Side-chain choices in a minibinder against a Propionibacteriaceae reductase

Target sequence, possibly one domain of the reductase: MSEPAEPRDDLVAGVPAAEHLRRGMATFATGVTVITAYAGEIQYAMTANSFTSLSLDPPLVMVSVARGGRFHRPVLDAGAWAVSVLGADQLELARHFSDAHRDRLRQFETVPHRISTITGSPLLLGSLAWFECVTDRVVEAGDHSLLIGAVHSCWVTERPGRPLTYFRGAFLPGPG

Starting binder sequence: KTLAEFVPEFSPEERAFYEELRPLRKELRKNPGSPEIHKRVRAFFKRLHRAGQYFSQELLELLENE

Folding the sequences together gives this model.
């Protein structure tokens, strides 16, 4: 799940357009990813459900990142990032990296991962796939930036497994 | 497949990038936790992307196992 739009003040409670839009978008079932970056010797991550393919030739993907979130400045500074596609058994990882109150300095201490040789970003163990990306361009769009990434490496697990999905505000195991 | 099976087919531009990447990978293997080496590898791939060049996943894996 991508970071929610800014929670605050009068923009979350009683704002029918934003809440209604979220309800509508929630009916569009998606997979779940964790986007990671390495900047200033710190590891960053966020759970996202906006990840999608964009182009096969050249190989491009995209994800939206909230401009007010803590991931936005670091991922732009890094200019490179990685995507871990979560399996159904990784619900707790999805919750962990979507929790606004998590300890961001220690968020990887108990999370099995390896380091991307292309991006320096964490790659989560147990994932269905990894994409290792260099930022192609960034497009500002309202309260988010669209991050377009050039894929320089893609790994896919040989193990059977069902995807983690997000539907109507809930993380659920997807079809096999 | 081996590196020899991939390298002979490189264009001059592809070959130049390949020759730059090989020593970077050797340094990364010597110092895998080094932020400085990772920064150089990231910069290399940003330049590779700007030039419109890509290596196959198989080739990248071969280079990592040298």
């Amino acid at each position: 799940m991508s970071e929610p739009a800014e929670p605050r003040d009068d923009l979350v409670a009683g704002v029918p357009a934003a809440e209604h839009l979220r309800r509508g978008m929630a009916t569009f079932a998606t997979g779940v990813t964790v986007i990671t970056a390495y900047a200033g010797e710190i590891q960053y991550a966020m759970t996202a459900n906006s990840f999608t393919s964009l182009s096969l030739d050249p190989p491009l993907v995209m994800v939206s990142v909230a401009r007010g979130g803590r991931f936005h400045r670091p991922v732009l500074d890094a200019g490179a990032w990685a995507v871990s596609v979560l399996g159904a058994d990784q619900l707790e990882l999805a919750r962990h990296f979507s929790d606004a109150h998590r300890d961001r300095l220690r968020q990887f201490e108990t999370v099995p991962h390896r380091i991307s040789t292309i991006t320096g970003s964490p790659l989560l163990l147990g994932s269905l796939a990894w994409f290792e990306c260099v930022t192609d361009r960034v497009v500002e769009a309202g309260d988010h930036s669209l991050l377009i990434g050039a894929v320089h490496s893609c790994w896919v697990t040989e193990r059977p497994g069902r995807p983690l999905t997000y539907f109507r505000g809930a993380f659920l195991p997807g079809p096999g | 497949k081996t590196l020899a099976e991939f390298v002979p087919e490189f264009s001059p531009e592809e070959r130049a990038f390949y020759e730059e990447l090989r020593p970077l990978r050797k340094e990364l293997r010597k110092n895998p936790g080094s932020p400085e080496i990772h920064k150089r590898v990231r910069a290399f791939f940003k330049r590779l992307h700007r030039a419109g060049q890509y290596f196959s996943q198989e080739l990248l894996e071969l280079l990592e196992n040298e």

The site spans target strands and loops, including Tyr38 to Glu41, Ala78 to Ala80, Ile115 to Gly120, Val134 to Asp136 and Ala150 to Cys154. All structures and binding changes here are computational predictions, not observations. Substitutions are always in the helical binder, and the starting design is the first running best.

1. How does predicted affinity change with arginine in place of Gln57 and tyrosine in place of Glu64? Both sit in helix 4, with unknown contacts because the starting design cannot be placed reliably.

Result: Predicted affinity falls. This design's position is also uncertain, so contacts offer no explanation. The start remains the running best.

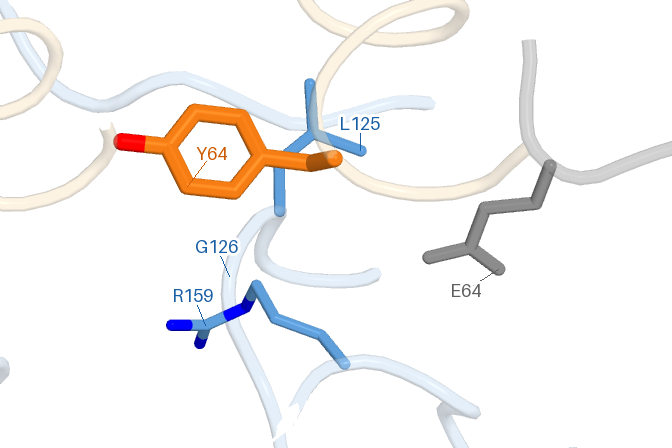
Tyrosine in place of Glu64 near target Leu125, Gly126 and Arg159, with the old binder overlaid on the new pose, the old side chain gray, the new orange and target residues blue. The close-ups each come from a single predicted structure, whose polar contacts are dashed; the discussion ignores those that don't recur across predictions.

2. Should we expect isoleucine in place of Val41 (helix 3) and leucine in place of Glu64 to change binding? Neither old residue has established contacts.

Result: Yes, for the better, as modelled, and both carry forward. The binder now docks clearly, Ile41 against target Ile118 and Leu64 against target Thr117. Added nonpolar surface may suit this loop, though neither substitution is tested alone.

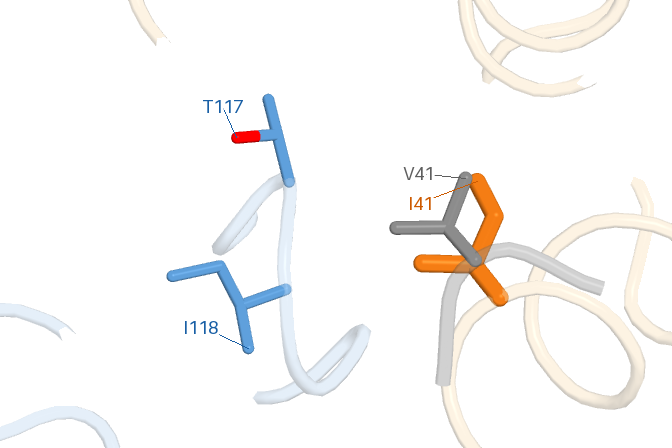
Isoleucine in place of Val41, with target Thr117 and Ile118.

3. Are tyrosine in place of Leu48 (helix 3) and serine in place of Leu60 (helix 4) favourable or unfavourable? Both leucines graze target His152, and Leu60 also brushes target Ile118.

Result: Strongly unfavourable in the prediction, and the docking becomes uncertain. The leucines may support the binder's own helix packing. The running best stands.

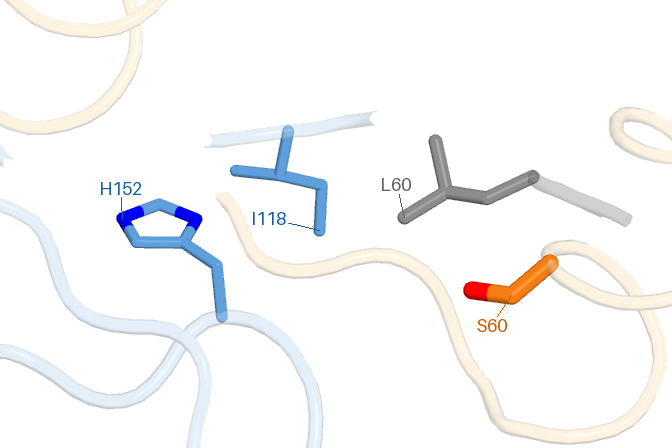
Serine in place of Leu60, overlaid on the earlier pose, with target Ile118 and His152.

4. Is predicted binding tighter, looser or the same with serine in place of Leu48 and glutamate in place of Leu60, the same lightly touching pair?

Result: Much looser, with no dependable placement, so both leucines stay. Polar side chains would be costly if these positions are partly buried.

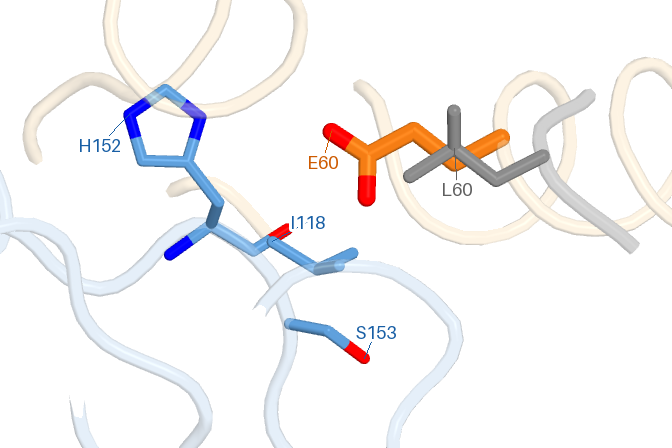
Glutamate in place of Leu60, overlaid on the earlier pose, with target Ile118, His152 and Ser153.

5. Which way, if any, does binding move with glutamine in place of Gly33 and tyrosine in place of Leu60? Gly33, in a loop, skims target Tyr38; Leu60 lies by target Ile118 and His152.

Result: Sharply downward in the model, and neither is kept. The docking is again unresolved. Small, charged and aromatic replacements all accompany losses, suggesting position 60 needs leucine's shape, although each comes with a second substitution.

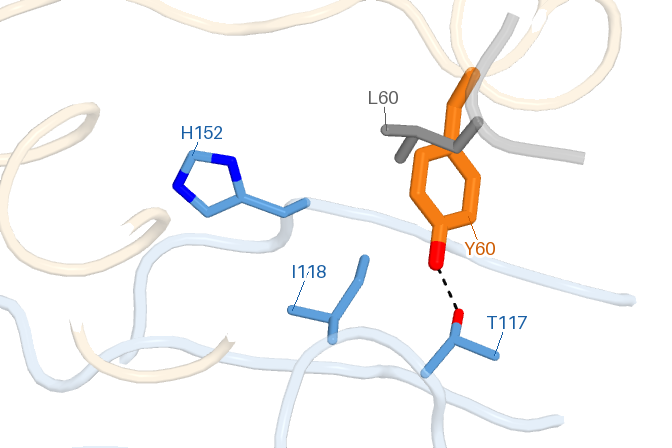
Tyrosine in place of Leu60, with target Thr117, Ile118 and His152.

6. What happens to predicted affinity with tyrosine in place of Arg25 (helix 2) and glycine in place of Pro35 (helix 3)? Arg25 lies against target Thr117, hydrogen bonding to its side chain and backbone; Pro35 rests on target Glu41.

Result: Predicted affinity rises greatly, giving a new running best. Tyr25 retains the backbone bond and packing, while Gly35 only brushes target Tyr38 and Glu41. A stiffer ring may cover Thr117 better, or glycine may relieve crowding.

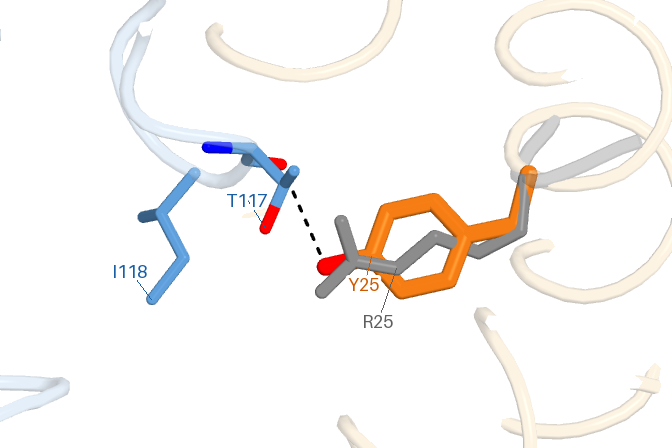
Tyrosine in place of Arg25, with target Thr117 and Ile118.

7. Should proline in place of Gly35 and asparagine in place of Gln57 leave binding intact? Gly35 skims target Tyr38 and Glu41; Gln57 packs against target Ser153 and Cys154 and hydrogen bonds to the latter's backbone.

Result: No, predicted binding is far worse, and both are dropped. Asn57 keeps the backbone bond and adds one to Ser153, but stops packing against Cys154. Pro35 meets Glu41 again, and binder Arg42 loses its hydrogen bond to the Tyr38 backbone. Proline may displace helix 3, or asparagine may be too short.

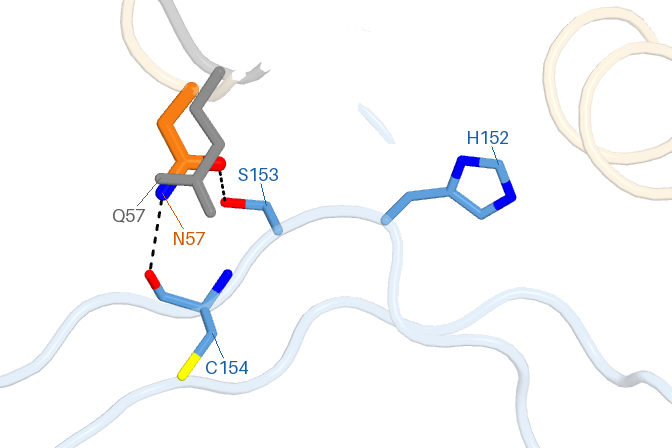
Asparagine in place of Gln57, with target His152, Ser153 and Cys154.

8. Do phenylalanine in place of Glu36 (helix 3) and glutamate in place of Gln57 favour binding? Glu36 grazes target Glu41; Gln57 holds target Ser153 and Cys154.

Result: They are computed to be very unfavourable and are discarded. Phe36 finds no lasting partner. Glu57 preserves glutamine's contacts and adds a hydrogen bond to Ser153, while binder Leu48 settles against target His152. These contacts do not explain the loss; burying a charge might.

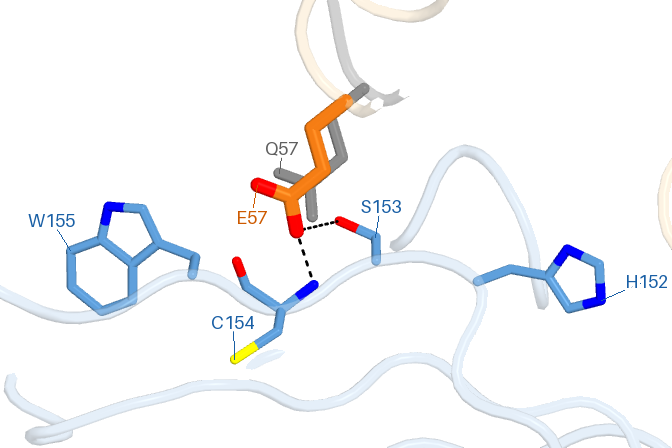
Glutamate in place of Gln57, with target His152 to Trp155.

9. Tighter, looser or the same with leucine in place of Ile41 and phenylalanine in place of Gln57? Ile41 leans on target Ile118, and Gln57 bonds to the target Cys154 backbone.

Result: Predicted to be far looser, with no clear binding position; the running best stands. Phenylalanine's side chain cannot form that hydrogen bond, and leucine's different branching may also matter.

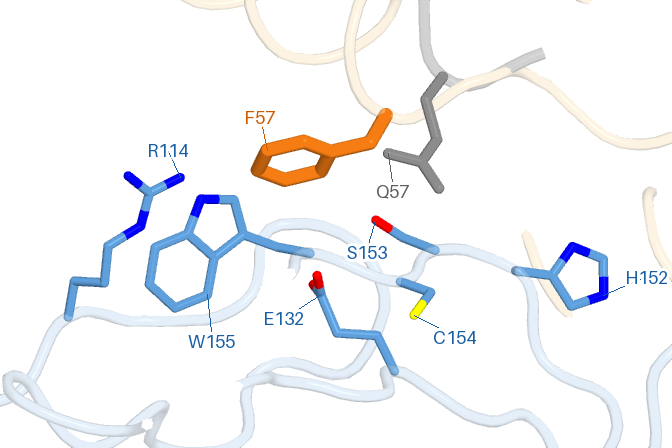
Phenylalanine in place of Gln57, with target Arg114, Glu132 and His152 to Trp155.

10. In what direction do arginine in place of Lys26 (helix 2) and isoleucine in place of Lys46 (helix 3) move binding? Lys26 has no regular partner; Lys46 lies across target Gly79 and Val134 and hydrogen bonds to the target Ala78 backbone.

Result: Upward, by prediction, and both join the running best. Arg26 stays clear of the target. Ile46 gives up the hydrogen bond but keeps the packing, plausibly suiting this nonpolar patch better than a charge. Binder Lys39 gains a salt bridge to target Glu41 and binder Arg42 packs against Ala78, while binder His38 leaves target Tyr38.

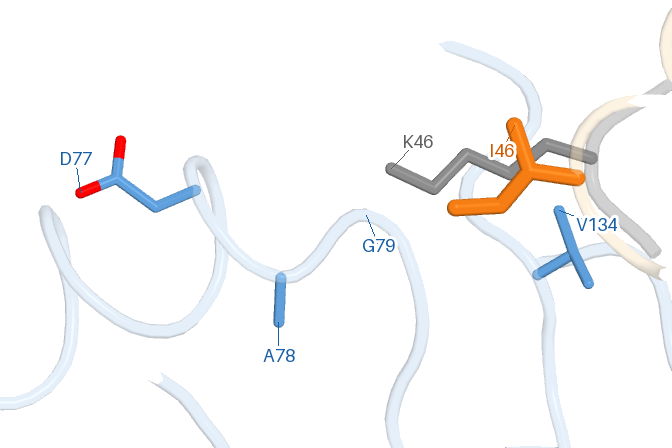
Isoleucine in place of Lys46, with target Asp77, Ala78, Gly79 and Val134.

11. How does predicted affinity respond to aspartate in place of Asn31 and arginine in place of Tyr54? Both are in loops, Asn31 without steady contacts and Tyr54 against target His152.

Result: Predicted affinity falls, so neither stays. Asp31 remains unengaged, and Arg54 leaves His152 for a salt bridge with target Asp57. Binder Phe45 now meets His152 and Gln57 bonds to target Ser153, but these gains may not repay the lost ring contact.

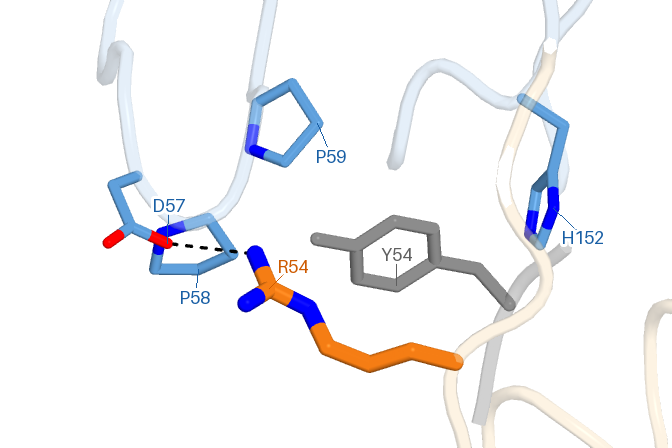
Arginine in place of Tyr54, with target Asp57, Pro58, Pro59 and His152.

12. Should we expect threonine in place of Ile41 and lysine in place of Arg42, both in helix 3, to alter binding? Ile41 now only brushes target Thr117 and Ile118. Arg42 packs against target Ala78, Ala80 and Thr119 and bonds to the target Tyr38 backbone.

Result: Predicted binding stays about intact, and the running best is unchanged. Thr41 touches just as lightly. Lys42 keeps most of arginine's contacts and bonds to the Ala78 backbone, so either long, positive side chain seems to serve. Hydrogen bonds gained elsewhere may offset the loss of binder Lys39's salt bridge.

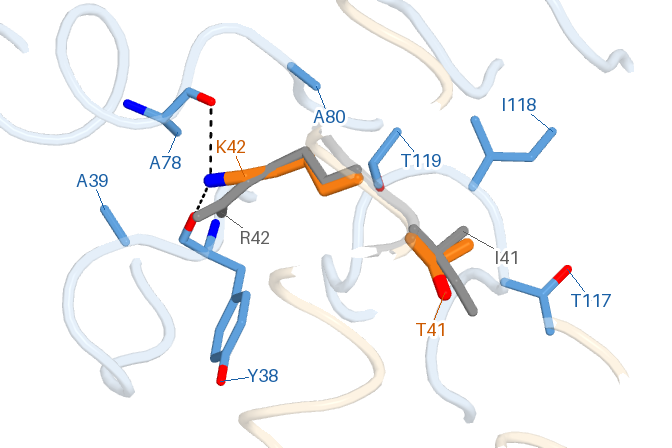
Lysine in place of Arg42 and threonine in place of Ile41, with target Tyr38, Ala78, Ala80 and Thr117 to Thr119.

13. Are glutamine in place of Tyr25 and tryptophan in place of Arg42 favourable or unfavourable? Tyr25 bonds to the target Thr117 backbone, and Arg42 to that of target Tyr38.

Result: Highly unfavourable as computed, and neither is adopted. The binder cannot be placed with certainty. Tryptophan may be too bulky where arginine and lysine fit, and glutamine may cover Thr117 poorly.

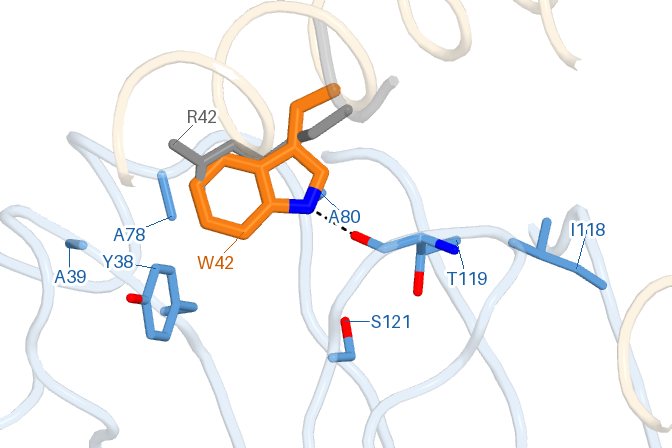
Tryptophan in place of Arg42, with target Tyr38, Ala78, Ala80 and Thr119.

14. Is binding tighter, looser or the same with lysine in place of Glu36 and arginine in place of Tyr54? Glu36 now has no stable contact; Tyr54 rests on target His152.

Result: About the same in the model; the running best stands. Lys36 is unpartnered, Arg54 lies against target Pro59, and binder Gln57 bonds to target Ser153. Lysine's charge might compensate for losing tyrosine, but contacts do not show it.

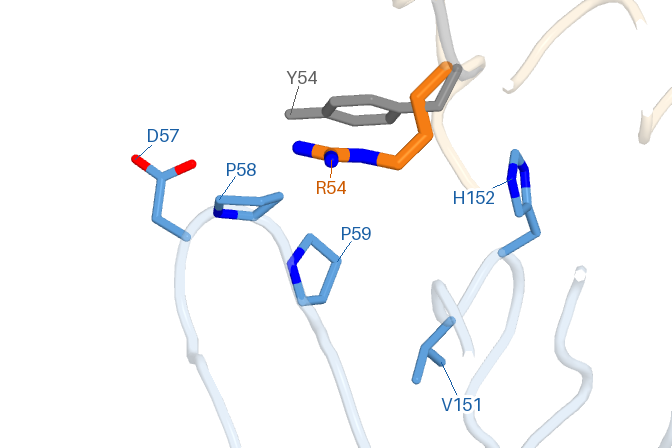
Arginine in place of Tyr54, with target Asp57, Pro59 and His152.

15. Which way does binding go with lysine in place of Arg15 (helix 2) and arginine in place of Tyr54? Arg15 makes no lasting contact, while Tyr54 meets target His152.

Result: Downward, as predicted, so neither carries forward. Lys15 stays off the target, Arg54 pairs with target Asp57, and binder Phe45 reaches His152. Across its three pairings, Arg54 appears at best to match tyrosine.

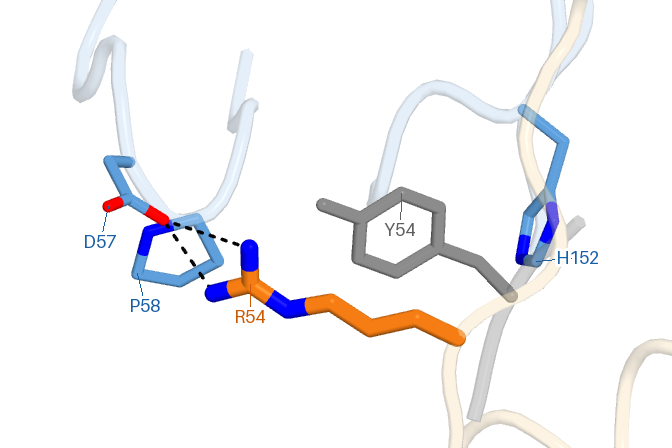
Arginine in place of Tyr54, with target Asp57, Pro58 and His152.

16. What change in predicted affinity follows valine in place of Ile41 and leucine in place of His49 (helix 3)? Ile41 grazes target Thr117 and Ile118. His49 packs against target Val134, Asp136 and Ala150 and hydrogen bonds to Asp136.

Result: Predicted affinity falls steeply, and both are rejected. Val41 packs against Ile118. Leu49 keeps Val134 and Ala150 but loses Asp136, and binder Lys39's salt bridge disappears. Since position 41 tolerates threonine in design 12, losing the histidine is the likelier cause.

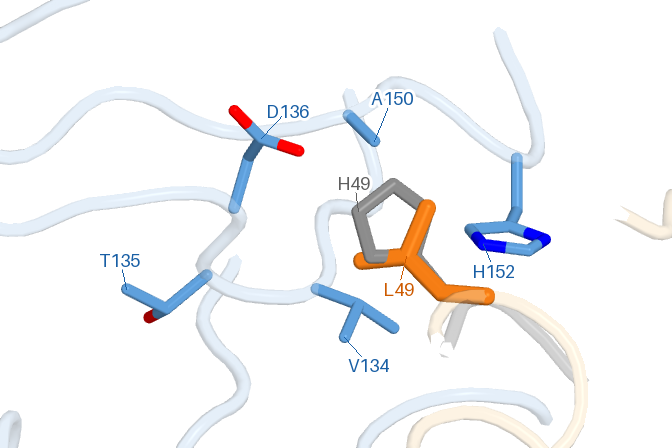
Leucine in place of His49, with target Val134, Asp136, Ala150 and His152.

The overall best is design 10, predicted to bind far better than the start, with a confidently modelled interface. It carries Tyr25, Arg26, Gly35, Ile41, Ile46 and Leu64.

Final binder sequence: KTLAEFVPEFSPEERAFYEELRPLYRELRKNPGSGEIHKRIRAFFIRLHRAGQYFSQELLELLLNE

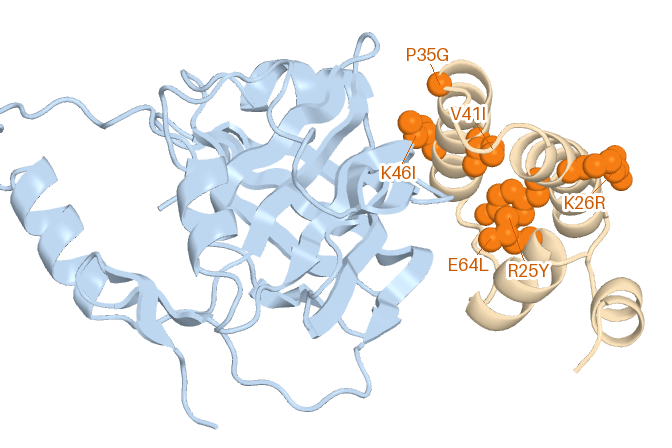
The final complex, target pale blue and binder pale orange, with side chains that differ from the start as orange spheres.

For this target, the predictions favour nonpolar cover from binder Tyr25, Leu28, Phe45 and Leu64 over target Thr117 and Ile118, and from Ile46 over target Gly79 and Val134. Binder His38 packs against target Ile115 and Gly120, and Tyr54 against target His152. The preferred polar anchors are tyrosine at 25 for the target Thr117 backbone, arginine or lysine at 42 for the target Tyr38 backbone, histidine at 49 for target Asp136, and glutamine at 57 for the target Cys154 backbone. Because substitutions come in pairs, individual preferences remain inferences. The predictions argue against proline at 35, tryptophan at 42, leucine at 49, and replacing Leu48, Gln57 or Leu60.